Mutating a nanobody against a NIPSNAP family protein

The target, a NIPSNAP family protein from Chloroflexota: MICFYSNQRKVNVIYELRIYECFAGKLSNLHDRFANHTMKLFEKQGITNIGYWVTDVGPNSNELTYILGFKDAAHRTKSWENFRNDPEWQKVFEESHADGIIVKNVRNQILIPTPYSPVK

The starting nanobody: QVQLVESGGGLVQAGGSLRLSCAASGYTDSINILGWFRQAPGKEREGVAAMIMRRGTPLYADSVKGRFTISRDKGKNTVYLQMDSLKPEDTATYYCAALLVSADGTLSFQWGQGTQVTVSS

Co-folded model of the target and the binder:
Amino acid sequence: MICFYSNQRKVNVIYELRIYECFAGKLSNLHDRFANHTMKLFEKQGITNIGYWVTDVGPNSNELTYILGFKDAAHRTKSWENFRNDPEWQKVFEESHADGIIVKNVRNQILIPTPYSPVK
Amino acid sequence: QVQLVESGGGLVQAGGSLRLSCAASGYTDSINILGWFRQAPGKEREGVAAMIMRRGTPLYADSVKGRFTISRDKGKNTVYLQMDSLKPEDTATYYCAALLVSADGTLSFQWGQGTQVTVSS
Repeated sequence: MICFYSNQRKVNVIYELRIYECFAGKLSNLHDRFANHTMKLFEKQGITNIGYWVTDVGPNSNELTYILGFKDAAHRTKSWENFRNDPEWQKVFEESHADGIIVKNVRNQILIPTPYSPVK
Repeated sequence: QVQLVESGGGLVQAGGSLRLSCAASGYTDSINILGWFRQAPGKEREGVAAMIMRRGTPLYADSVKGRFTISRDKGKNTVYLQMDSLKPEDTATYYCAALLVSADGTLSFQWGQGTQVTVSS
């Protein structure tokens, strides 16, 4: 029956892995923006903060890795639209660039949990 | 889907001026920030000047404030970097760069091919 199986699938959230690579000396600026503003603004728009990491060992130490959660693809699309258009975010974005441009590159992946994942 | 075409680099004596341009084409409504980065041999690529396109807000690195001016053509996605009082330390490859926001909210960067600026002492 599709309805019962669909109930289990409606808790099948999607995740977005994002990796921000910063210019030399700018990672602290990005950390300040996220810690003081961006995480709260994500929650304001219904975006779930899953986790935030720095690279300890790897090819690039000047980056921020984080994961967000969304109910589904439609929720992700609408949430990013609302976030981009939020005047509070726009002010924070402009102010965070007072010392110049922070981010060199951004990569992402949209992820679905496996059935065996502890995070579902 | 966005292409960036740079021009205006060259060789100039210290104290001189150059004007760079970057024309963006394609799905240009997605461009959030448009501007210039530079990379000297043996150094990391660094931001120089950029414009937040929604409001036309200019951003400058401290090292170029007062000497460089970013501007744009109204109604076009072309930005200009006027570089005055050039110093030998400004010698670098200058890259136009755009921060793009796609319709699904995904962020990406697009880079131009680079144009060489050489400032002789």

The site on the target combined a helical face (Arg76, Trp80, Phe83, Arg84, Phe93, Glu94, His97), strand residues (Arg18, Lys104 to Val106, Asn108) and a hydrophobic loop patch (Phe23, Ile101, Val103). Numbering is sequential along each chain, with no antibody scheme applied. All structures and binding outcomes here were computed rather than measured. Each mutant was built on, and compared with, the best design so far, the incumbent.

With aspartate in place of Leu59 in the binder's CDR2, predicted engagement of the target waned. Leucine had rested against the target's His97, whereas the mutant could not be placed reliably. A short, charged side chain was probably a poor substitute for that nonpolar surface.

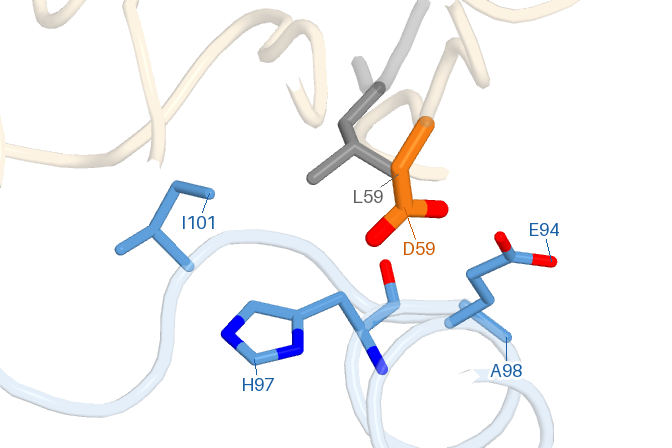
Aspartate (orange) in place of the binder's Leu59 (gray), with target residues Glu94, His97 and Ile101 in blue. These views use one predicted model apiece and draw its polar contacts as dashes; a bond that most other predictions lack is treated as absent in the text.

Glycine in place of Thr106, in CDR3, yielded a looser predicted binder. Threonine had leaned on the target's Asn108, and without it no dependable pose emerged. Removing the side chain may have both cost that contact and made the loop too flexible.

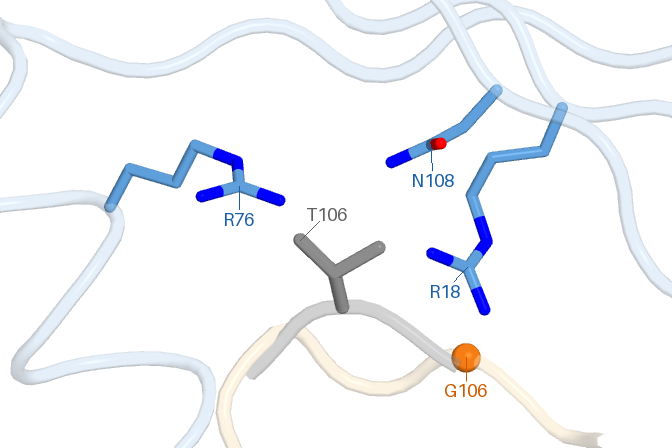
Glycine in place of the binder's Thr106, near target Arg18, Arg76 and Asn108.

Alanine in place of Arg54, with glycines in place of Asp104 and Thr106, rendered the modelled binder less sticky. In CDR2, Arg54 had hydrogen-bonded to target Asn85 and touched Gln90, while Asp104 in CDR3 had formed a salt bridge with target Arg76. The mutant's pose was uncertain, and since glycine at 106 had already hurt alone, the other two mutations could not be judged.

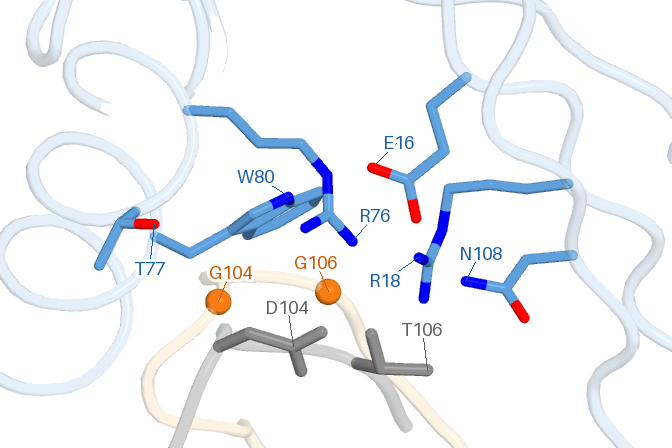
Glycines in place of the binder's Asp104 and Thr106, near target Arg18, Arg76, Trp80 and Asn108.

With isoleucine in place of Gly105, in CDR3, predicted engagement intensified greatly. Glycine had only grazed the target. Isoleucine settled against the target's Trp80, Phe83 and Arg84, and its backbone hydrogen-bonded to target Arg18. Covering that largely aromatic surface with a hydrophobic side chain probably drove the gain, although the whole pose also shifted, bringing the binder's Asn32 onto target Phe93. This mutant became the incumbent.

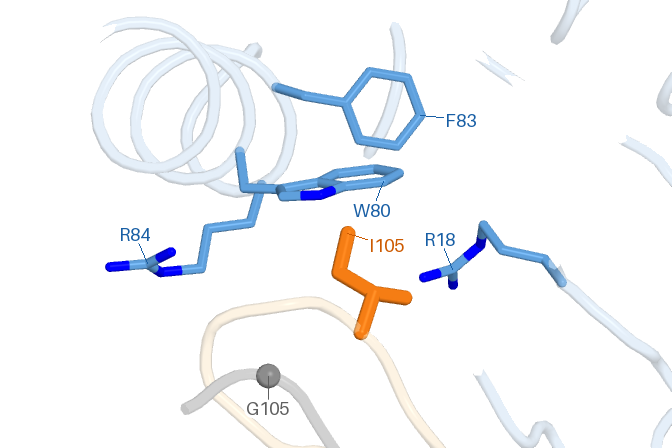
Isoleucine in place of the binder's Gly105, with the old binder laid onto the new pose beside target Arg18, Trp80, Phe83 and Arg84.

Phenylalanine in place of Asn32 and arginine in place of Thr106 yielded a tighter predicted binder. In CDR1, asparagine had met only the target's Phe93, but the ring spread across Glu94 and His97 too. Arginine kept the contact with target Asn108 and also reached target Val106. Either larger side chain could have helped by covering more surface, and both were carried forward.

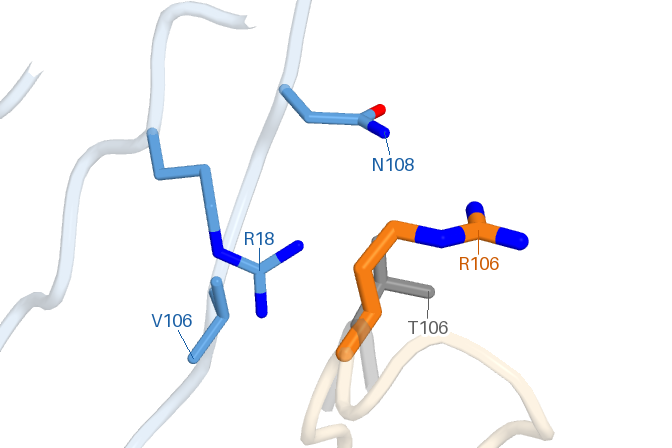
Arginine in place of the binder's Thr106, near target Arg18, Val106 and Asn108.

Glycine in place of Phe32, lysine in place of Arg106 and arginine in place of Ser108 left the binder far less sticky in the prediction. Glycine held no steady contact, lysine kept target Asn108 but lost Val106, and binder position 108 remained peripheral. Losing the ring was a plausible cause, though it was not tested alone.

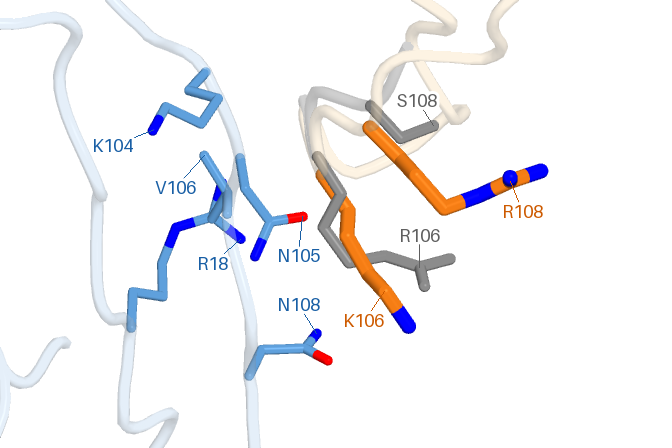
Lysine and arginine in place of the binder's Arg106 and Ser108, near target Lys104, Asn105, Val106 and Asn108.

With glutamine in place of Ser102, valine in place of Ala103 and asparagine in place of Asp104, computed engagement waned sharply. In this stretch of CDR3, position 102 lost a backbone hydrogen bond to target Arg84, and valine made little contact. Asparagine kept the backbone bond to target Arg18 and removed a like-charge pairing with target Glu16, but gave up the Arg76 salt bridge. The lost bonds may have outweighed that relief.

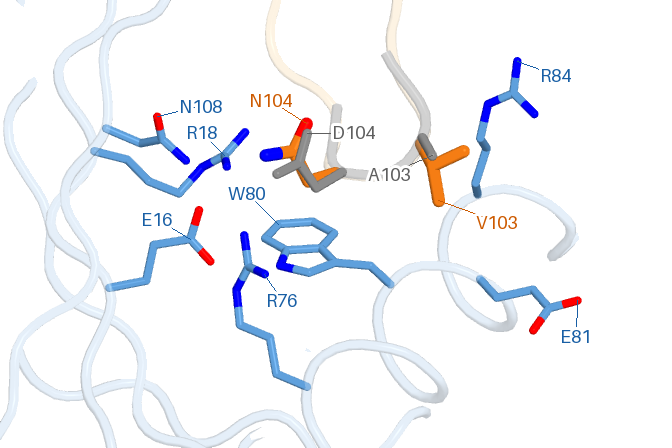
Valine and asparagine in place of the binder's Ala103 and Asp104, near target Glu16, Arg18, Arg76 and Trp80.

Tyrosine in place of Phe32 and glutamate in place of Ser102 gave a binder predicted to be much looser. Tyrosine retained only Phe93 of the ring's target partners. Glutamate lost the backbone bond to target Arg84 and formed no salt bridge with it, despite the opposite charge. Either mutation could have been responsible.

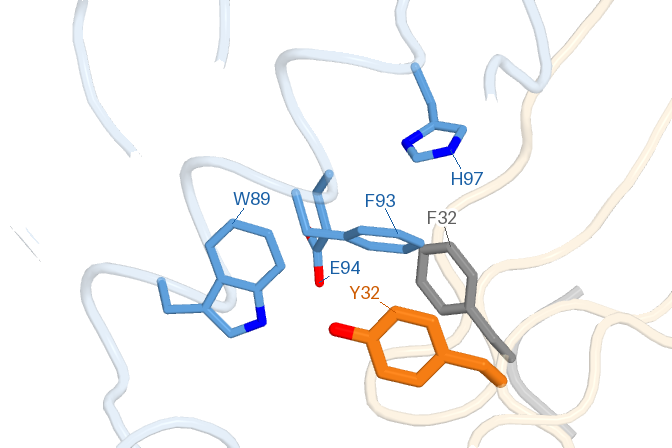
Tyrosine in place of the binder's Phe32, near target Phe93, Glu94 and His97.

Leucine in place of Ile105 rendered the modelled binder neither more nor less sticky, so isoleucine stayed. Leucine missed the target's Trp89 but preserved the contacts with Trp80, Phe83 and Arg84 and the backbone bond to Arg18. This patch seemed to accept either branching pattern in a hydrophobic side chain of this size.

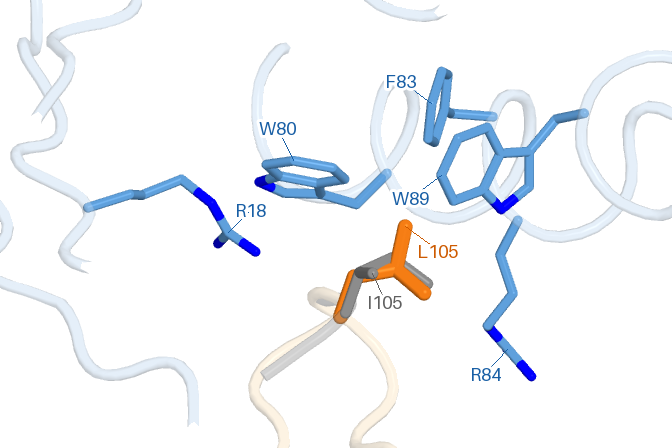
Leucine in place of the binder's Ile105, near target Trp80, Phe83, Arg84 and Trp89.

With glutamine in place of Leu99, isoleucine in place of Leu107 and tryptophan in place of Phe109, all in CDR3, predicted engagement intensified. Like phenylalanine, tryptophan lay against the target's Phe23, Ile101 and Lys104, but it added hydrogen bonding to the target backbone at Val103 and Lys104. Isoleucine let go of target Phe93 while keeping the backbone pairing with target Val106, and position 99 stayed marginal. Tryptophan's ring NH, which phenylalanine lacks, offered a likely but unisolated explanation. All three mutations entered the incumbent.

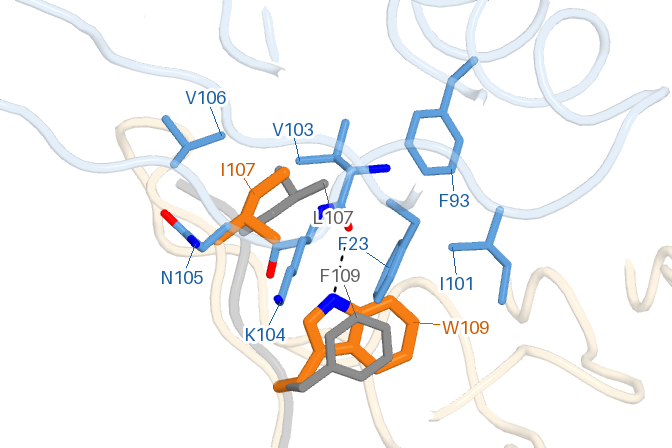
Isoleucine and tryptophan in place of the binder's Leu107 and Phe109, near target Phe23, Ile101, Val103, Lys104 and Val106.

Valine in place of Ile33 and glycine in place of Arg54 yielded a far looser predicted binder. In CDR1, isoleucine had pressed on the target's Phe93 and His97, whereas valine merely brushed target Ile101. Glycine lost arginine's contact with target Gln90. Shortening both side chains apparently left too little of this helix covered.

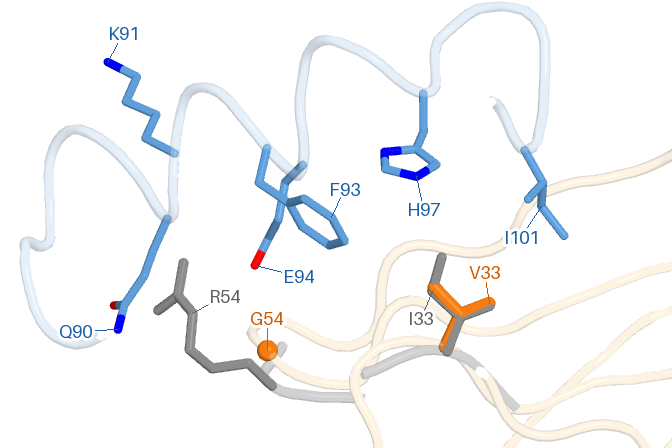
Valine and glycine in place of the binder's Ile33 and Arg54, near target Gln90, Phe93, His97 and Ile101.

Tyrosine in place of Arg54 and valine in place of Thr57 left predicted stickiness about the same, and neither was kept. Tyrosine took over the contact with target Gln90, while valine traded threonine's hydrogen bond to target Glu94 for simple packing. Neither the charge at 54 nor the hydroxyl at 57 appeared essential, unless opposing effects cancelled.

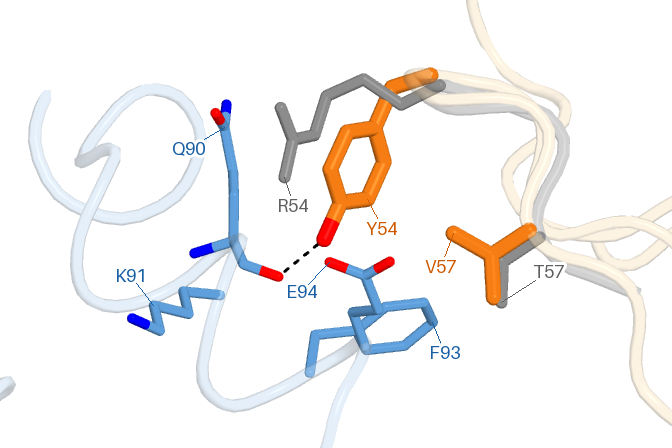
Tyrosine and valine in place of the binder's Arg54 and Thr57, near target Gln90 and Glu94.

With methionine in place of Leu59 and tyrosine in place of Ala103, computed engagement persisted essentially unchanged. Methionine extended from the target's His97 to its Gly100 and Ile101. Where alanine had hardly reached the target, tyrosine hydrogen-bonded to its Arg76 and met Thr77 and Trp80, though the binder's Asp104 lost a hydrogen bond to target Asn108. The added contacts brought no net benefit, and the incumbent stood.

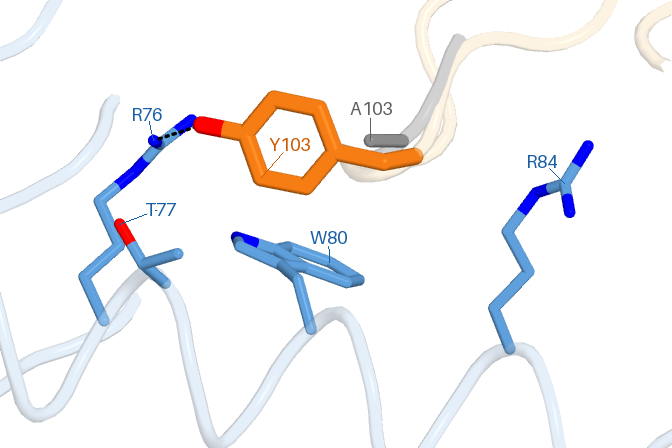
Tyrosine in place of the binder's Ala103, near target Arg76, Thr77 and Trp80.

Valine in place of Ile33, with phenylalanines in place of Ile105 and Ile107, produced a looser modelled binder. Valine exchanged target His97 for Ile101. The ring at 105 added target Phe83 and Trp89, and that at 107 added target Phe93. However, the binder's Val101 lost its backbone bond to target Arg84, and its Asp104 came off target Trp80. The rings may have crowded the loop, but valine could also have been to blame.

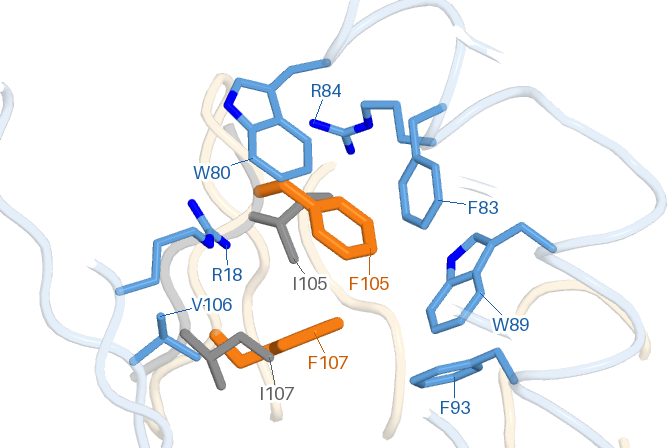
Phenylalanines in place of the binder's Ile105 and Ile107, near target Trp80, Phe83, Trp89, Phe93 and Val106.

Leucine in place of Ala103 made the binder no more or less sticky in the prediction, and was not retained. The longer side chain reached target Arg84, while the binder's Asp104 again lost its bond to target Asn108. Position 103 seemed to have room for bulk without rewarding it.

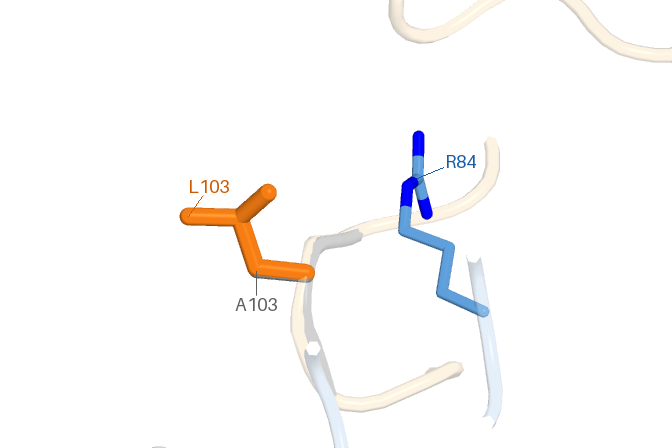
Leucine in place of the binder's Ala103, beside target Arg84.

With tyrosine in place of Arg55, glutamate in place of Gln99 and proline in place of Asp104, predicted engagement fell steeply. The binder's Arg55 had lain against target Glu94, Gln99 had made little contact, and Asp104 had bonded to the target's Arg18, Arg76 and Asn108. No trustworthy pose remained to inspect. Proline, uncharged and restrictive to the backbone, was a reasonable suspect, though not a proven one.

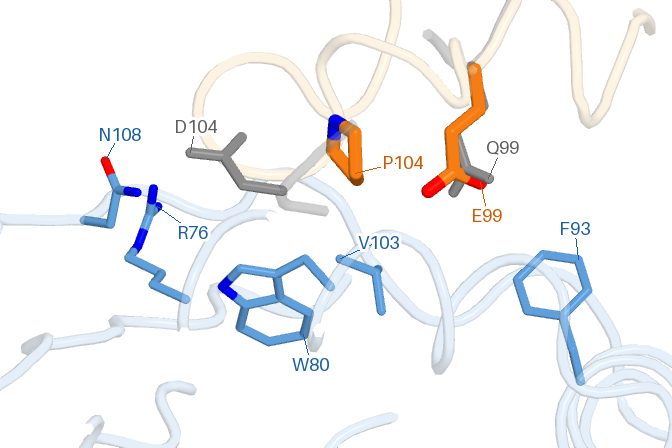
Glutamate and proline in place of the binder's Gln99 and Asp104, laid onto the earlier design's pose near target Arg76, Trp80, Phe93 and Asn108.

The best design overall carried Phe32, Gln99, Ile105, Arg106, Ile107 and Trp109. It was predicted to bind far better than the starting nanobody, with a confidently modelled interface.

Its sequence: QVQLVESGGGLVQAGGSLRLSCAASGYTDSIFILGWFRQAPGKEREGVAAMIMRRGTPLYADSVKGRFTISRDKGKNTVYLQMDSLKPEDTATYYCAAQLVSADIRISWQWGQGTQVTVSS

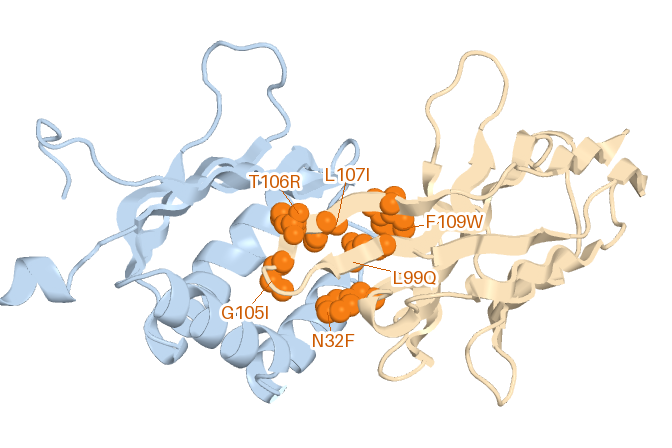
The whole final complex, with the target pale blue, the binder pale orange and side chains that differ from the start as orange spheres.

The predictions favored a binder anchored through CDR3. The clearest preference was for a branched hydrophobic residue, isoleucine or leucine, at binder position 105, against target Trp80 and Arg84. Evidence from combined mutations supported aspartate at 104 facing target Arg76, arginine at 106 on target Asn108, an aliphatic residue at 107 along the target strand, and tryptophan at 109 on the hydrophobic loop patch. In CDR1 it supported phenylalanine at 32 and isoleucine at 33 over target Phe93. CDR2 did best with a nonpolar residue at 59 against target His97 and a side chain at 54 long enough to reach target Gln90.

The predictions disfavored aspartate at binder position 59 and glycine at 106, along with combinations that replaced Asp104 or Ser102, trimmed the side chains facing the target's Phe93 helix, or put rings at both 105 and 107. Extra bulk at 103 added contacts but no predicted affinity.